# Side-chain changes in a nanobody against a Toprim domain-containing protein

The starting design is a 118-residue nanobody (VHH) set against a Toprim domain-containing protein from the Asgard group, with all three of its CDR loops in contact.

Target sequence: MYWKSNEKLEEYEKKLIEILQTLDDKYEDFIIIVEGKRDEQLLRDFGVEAPIIRTQAGKSRFQLVEEIARKAGKGGKILILTDFDSEGIEIAKSLSRALERYDVRVMRRLRLVIRKYMGPYRAIEELVALFKKKDFPK

Starting nanobody: QVQLVESGGGLVQAGGSLRLSCVVSGSVPSDHVLGWYRQAPGKQRELVAAILAGGTTNYVDSVKGRFTISKDNAKKTVYLQMNSLKPEDTADYFCNLGRVGVPGDQVWGQGTQVTVSS

Numbering runs sequentially along each chain and follows no antibody scheme. All structures and binding changes here are computed predictions, not experimental observations.

In CDR1, Ser30 rests against target Gly47 and Glu49. In CDR2, the backbones of Gly54, Gly55 and Thr56 hydrogen-bond to the target's helical Asp45, and Thr56 also bonds to Gln41. Leu52 lies against target Asp45 and Phe131, and Asn58 against Trp3. In CDR3, Val100 meets target Phe46, Phe131 and Phe136 while its backbone bonds to Gln21. Gly101 makes a backbone hydrogen bond with target Pro137, and Pro103 covers Pro137 and Lys138.

Each step changes the nanobody and is compared with the parent, the best design up to that point.

## 1. p.Asn58Thr + p.Tyr59Phe

The p.Asn58Thr + p.Tyr59Phe variant looks, by prediction, like a far worse binder than the parent. Asn58 lies against target Trp3, while Tyr59 has no consistent contact. The variant cannot be placed reliably, so neither branching at 58 nor the missing hydroxyl at 59 can be singled out. The parent stays.

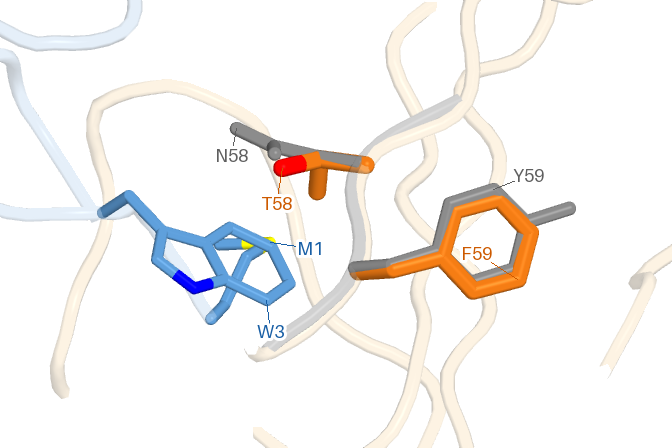
p.Asn58Thr + p.Tyr59Phe laid onto the parent's pose near target Met1 and Trp3, with old side chains gray, new ones orange and target residues blue. Only one of the repeated predictions is pictured each time, with dashes for its possible hydrogen bonds; the text follows the consensus of the predictions, so the two can differ.

## 2. p.Arg99Ser + p.Val102Tyr

Computationally, p.Arg99Ser + p.Val102Tyr is predicted to weaken binding greatly. In the parent, Arg99 only grazes target Tyr2, and Val102 brushes Pro137 and Lys138. Such light contacts do not explain why the variant has no dependable pose. Both changes are dropped.

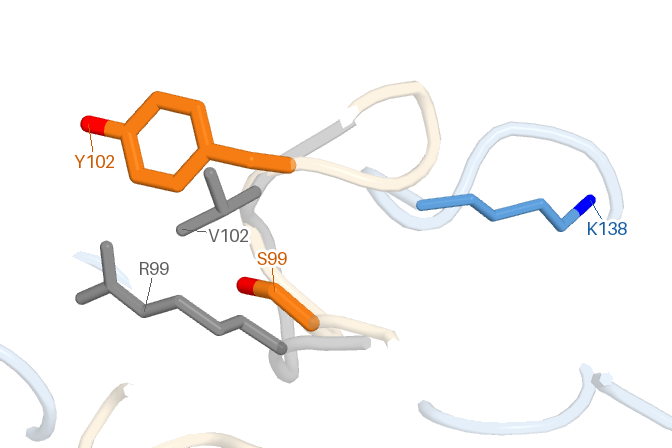
p.Arg99Ser + p.Val102Tyr laid onto the parent's pose near target Lys138.

## 3. p.Val100Leu

The p.Val100Leu variant shows better predicted binding. Like valine, leucine contacts target Phe46, Phe131 and Phe136 and keeps the backbone bond to Gln21. With the partners unchanged, the longer hydrophobic side chain probably fills the space among these rings more fully. This variant becomes the parent.

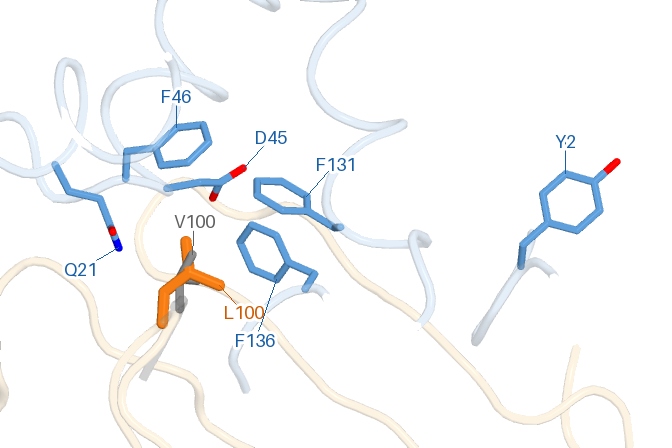
p.Val100Leu beside target Gln21, Phe46, Phe131 and Phe136.

## 4. p.Asp31Glu + p.Tyr59Leu

Introduced into the binder, p.Asp31Glu + p.Tyr59Leu gives a predicted affinity that is compromised. Glu31, like Asp31, only skims target Asp45, Phe46 and Gly47. In this parent, Tyr59 makes a backbone bond to target Trp3, whereas Leu59 has no stable contact. An aromatic ring may help position that backbone, though the paired changes leave this uncertain. Neither is kept.

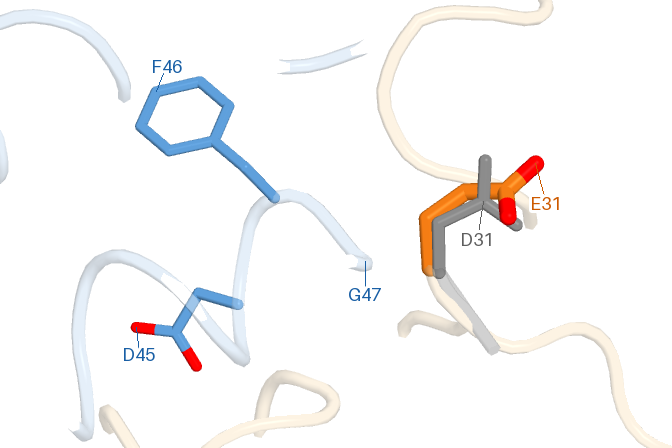
p.Asp31Glu beside target Asp45, Phe46 and Gly47.

## 5. p.Ala53Glu + p.Gly55Asn

Given p.Ala53Glu + p.Gly55Asn, the variant is expected to fall far short of the parent in binding. Ala53 lightly touches target Arg44 and Asp45, and the Gly55 backbone bonds to Asp45. No reliable pose emerges for the variant. Glutamate could repel Asp45, or asparagine could crowd the turn. The parent is retained.

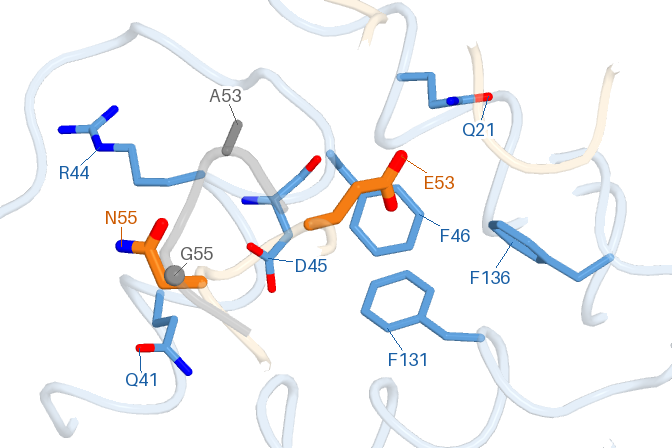
p.Ala53Glu + p.Gly55Asn laid onto the parent's pose near target Gln41, Arg44 and Asp45.

## 6. p.Gly54Gln + p.Tyr59Asn

The p.Gly54Gln + p.Tyr59Asn variant looks like a much worse binder in the model. Both positions supply backbone bonds in the parent, Gly54 to target Asp45 and Tyr59 to Trp3. The variant's placement is uncertain, and either change could disturb these anchors. Both are discarded.

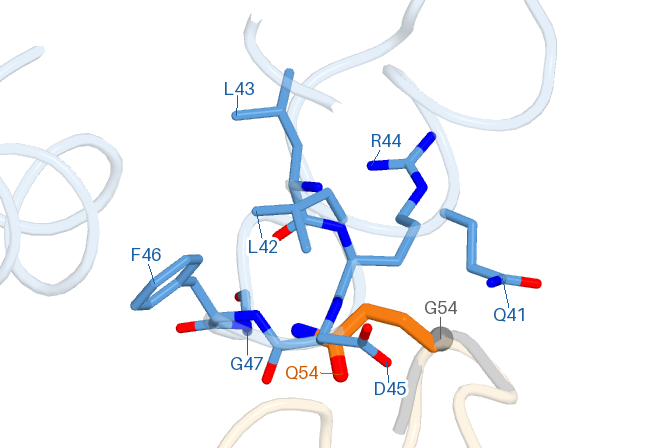
p.Gly54Gln laid onto the parent's pose near target Gln41, Arg44 and Asp45.

## 7. p.Asn58Leu + p.Gly101Lys

The pair p.Asn58Leu + p.Gly101Lys is predicted to strengthen binding. Leu58 keeps the contact with target Trp3, plausibly suiting its ring better than a polar amide does. Position 101 trades its backbone bond with Pro137 for packing against target Gln21 and a bond to that residue's backbone. Binder Ser30 gains a bond to Glu49, while Leu100 loses its bond to Gln21. The benefit cannot be assigned to either change, and both are carried forward.

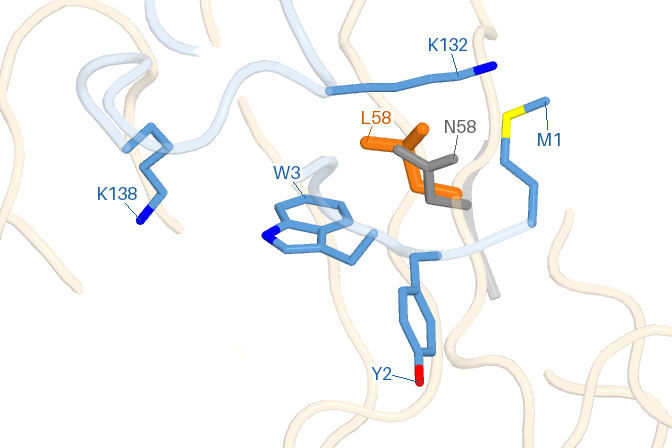
p.Asn58Leu beside target Met1, Tyr2 and Trp3.

## 8. p.Ser30Gly

The p.Ser30Gly variant shows poorer predicted binding. Ser30 hydrogen-bonds to target Glu49 and the Gly47 backbone, whereas glycine merely brushes these residues and Arg44. Removing the hydroxyl probably costs a polar anchor on this target loop. Serine stays.

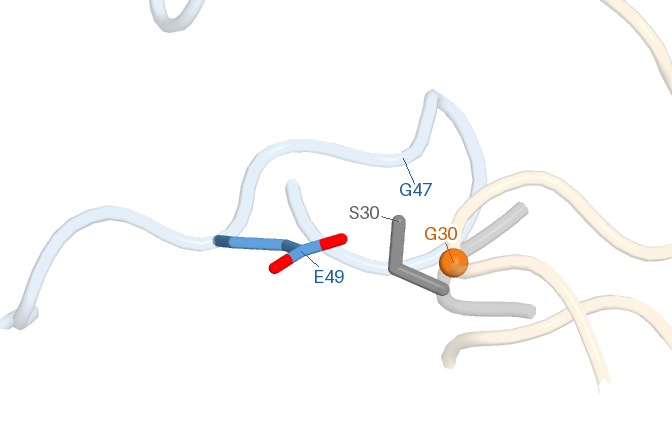
p.Ser30Gly beside target Gly47 and Glu49.

## 9. p.Tyr59Trp + p.Lys101Phe

Once introduced, p.Tyr59Trp + p.Lys101Phe gives an improved predicted affinity. The pose shifts. Tyr59 only grazes the target's N-terminus in this parent, but Trp59 rests on Met1 and makes a backbone bond to Trp3. Position 101 leaves Gln21 and settles among target Leu9, Ile17, Phe46, Leu130, Phe131 and Phe136, a hydrophobic pocket that should suit a nonpolar ring.

Binder Asp31 now bonds to Gln21, Thr56 reaches Phe131 and Leu58 reaches Phe136. The Ser30 bond to Glu49 and the Pro103 contact with Pro137 are lost. Both changes enter the parent, their separate contributions unresolved.

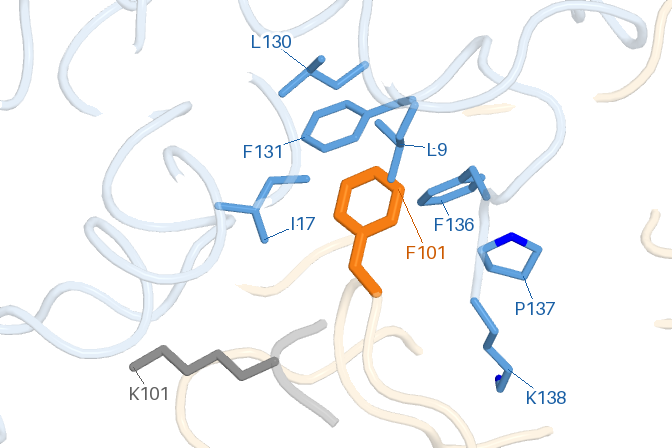
p.Lys101Phe, with the old binder laid onto the new pose, among target Leu9, Ile17, Leu130, Phe131 and Phe136.

## 10. p.Asp31Thr + p.Gly54Gln

With p.Asp31Thr + p.Gly54Gln, the variant is expected to fall well below the parent in binding. Asp31 bonds to target Gln21 and Gly54 to Asp45, but the variant has no trustworthy pose. Gln54 also features in step 6, which casts suspicion on it without isolating it. The parent stands.

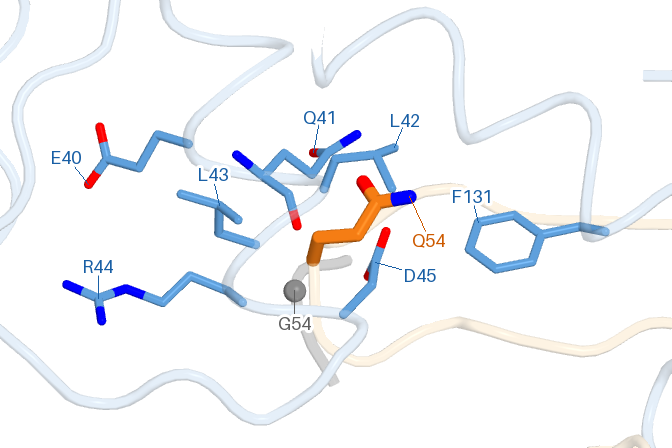
p.Gly54Gln laid onto the parent's pose near target Gln41, Leu42 and Asp45.

## 11. p.Asp31Gly + p.Phe101His

The p.Asp31Gly + p.Phe101His variant looks like a far worse binder by prediction. Gly31 loses the bond to target Gln21. His101 keeps Leu9 and Ile17 and reaches Lys134, but gives up Phe46, Leu130, Phe131 and Phe136, perhaps because its polar ring suits the pocket poorly. Binder Ser30 loses its hold on Gly47, and the bond to Gln41 passes from Thr56 to the Gly54 backbone. Neither change is retained.

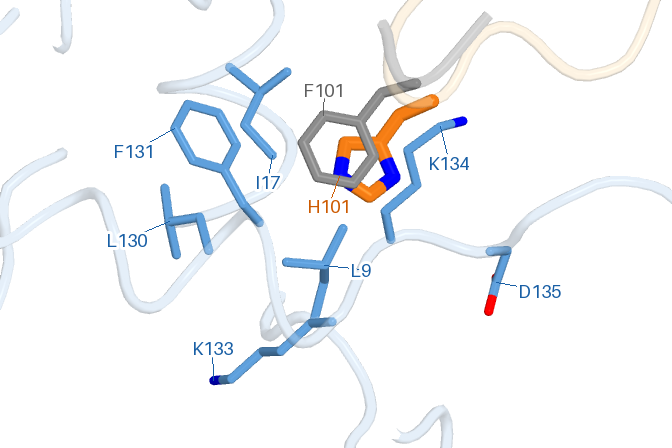
p.Phe101His near target Leu9, Ile17, Leu130, Phe131 and Lys134.

## 12. p.Gly54Ser

On its own, p.Gly54Ser is predicted to weaken binding sharply. Serine keeps the backbone bond to target Asp45, adds a further bond to it and contacts Gln41. Elsewhere, binder Ser30 bonds to Glu49, Ala53 bonds to Asp45 and Val33 meets Phe136. However, the bonds from Gly55 to Asp45, Thr56 to Gln41 and Asp31 to Gln21 disappear. Even a small side chain seems to rearrange the turn, and the new contacts do not compensate. Glycine stays.

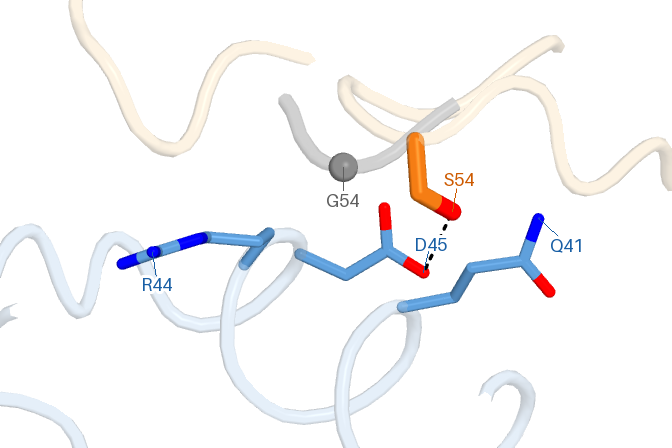
p.Gly54Ser beside target Gln41, Arg44 and Asp45.

## 13. p.Leu52Asn + p.Gly54Asn

The p.Leu52Asn + p.Gly54Asn variant shows much poorer predicted binding. It cannot be placed with confidence. The changes remove the leucine lying against target Asp45 and Phe131 and again replace the glycine bonded to Asp45. Step 12 suggests that losing glycine could suffice, leaving the role of Asn52 unclear. Both are dropped.

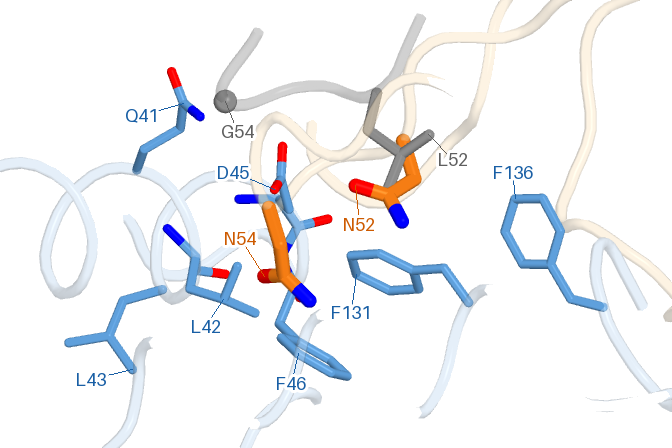
p.Leu52Asn + p.Gly54Asn laid onto the parent's pose near target Gln41, Asp45 and Phe131.

## 14. p.Arg99Glu

Introduced alone, p.Arg99Glu severely compromises the predicted affinity. Arg99 has no persistent target contact, so the contacts do not explain the variant's lack of a reliable pose. Together with step 2, this suggests an indirect role for arginine, perhaps in shaping CDR3 or setting its charge. Arginine is kept.

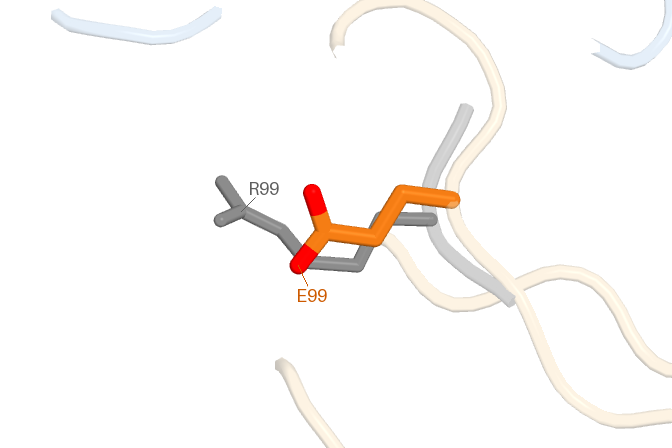
p.Arg99Glu laid onto the parent's pose, with no target residue close enough to be drawn.

## 15. p.Phe101Ile + p.Gln106Leu

Given p.Phe101Ile + p.Gln106Leu, the variant is expected to fall short of the parent in binding. Ile101 touches target Trp3, Ile17 and Gln21 but leaves the rest of the pocket, suggesting that hydrophobicity alone does not replace the phenyl ring. Leu106 rests on Pro137, where Gln106 only grazes Lys138, and binder Leu100 loses its backbone bond to Gln21. The parent is unchanged.

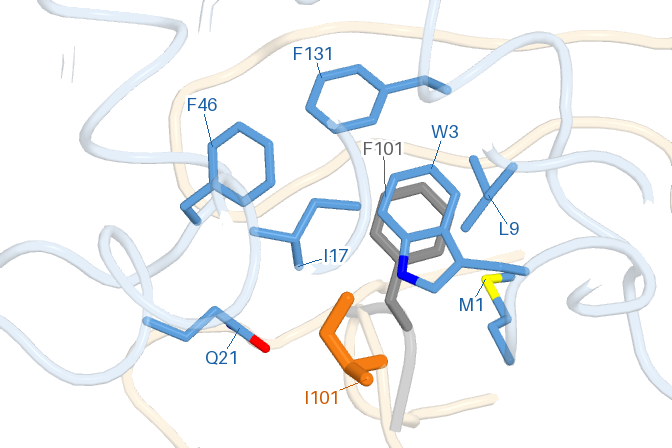
p.Phe101Ile near target Trp3, Ile17, Gln21, Phe46 and Phe131.

## 16. p.Thr56Lys + p.Leu58Glu

The p.Thr56Lys + p.Leu58Glu variant looks, in the model, like a far worse binder. Thr56 bonds to target Gln41 and Asp45 and touches Phe131, while Leu58 lies among Met1, Trp3, Phe131 and Phe136. The variant has no dependable pose. Lysine may be too long for threonine's bonds, and glutamate puts a charge on a nonpolar surface. Neither is adopted.

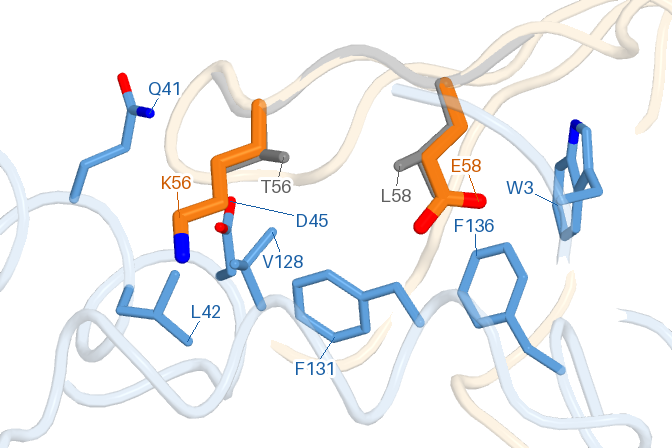
p.Thr56Lys + p.Leu58Glu laid onto the parent's pose near target Trp3, Gln41, Asp45, Phe131 and Phe136.

## The resulting design

The best design is that of step 9, which differs from the start by p.Asn58Leu + p.Tyr59Trp + p.Val100Leu + p.Gly101Phe. It is predicted to bind far better than the start, with a confidently modelled interface.

Final nanobody: QVQLVESGGGLVQAGGSLRLSCVVSGSVPSDHVLGWYRQAPGKQRELVAAILAGGTTLWVDSVKGRFTISKDNAKKTVYLQMNSLKPEDTADYFCNLGRLFVPGDQVWGQGTQVTVSS

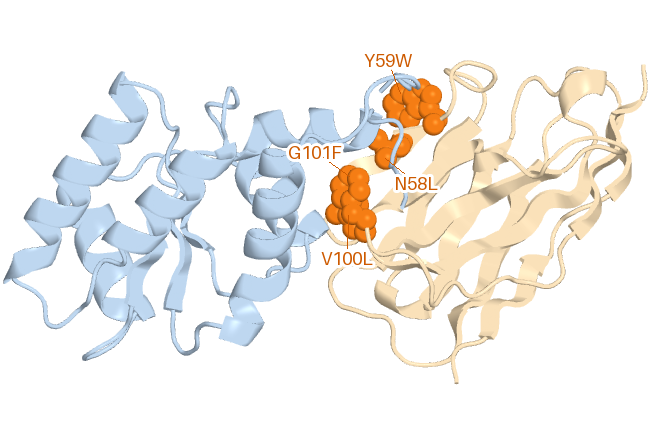
The whole final complex, with the target pale blue, the binder pale orange and side chains that differ from the start as orange spheres.

## What the target wants from a binder

The predictions favor nonpolar packing around target Phe46, Phe131 and Phe136, with leucine at binder position 100 and phenylalanine at 101 reaching toward Leu9, Ile17 and Leu130. At the target's N-terminus they favor Leu58 and Trp59, flanked by framework Leu47 and Val60 on Trp3, and Asp61 and Lys64 on Tyr2. Of these, only Leu100 is tested alone.

They also favor preserving the polar anchors: binder Gly54, Gly55 and Thr56 around target Asp45, with Leu52 alongside, the Ser30 hydroxyl near Gly47, and Asp31 at Gln21.

The clearest things to avoid are a side chain at 54, loss of the hydroxyl at 30, and replacement of Arg99 despite its lack of contacts. On weaker evidence from paired changes, the predictions also disfavor histidine or isoleucine in place of Phe101, non-aromatic residues at 59, and charges at 53, 56 or 58.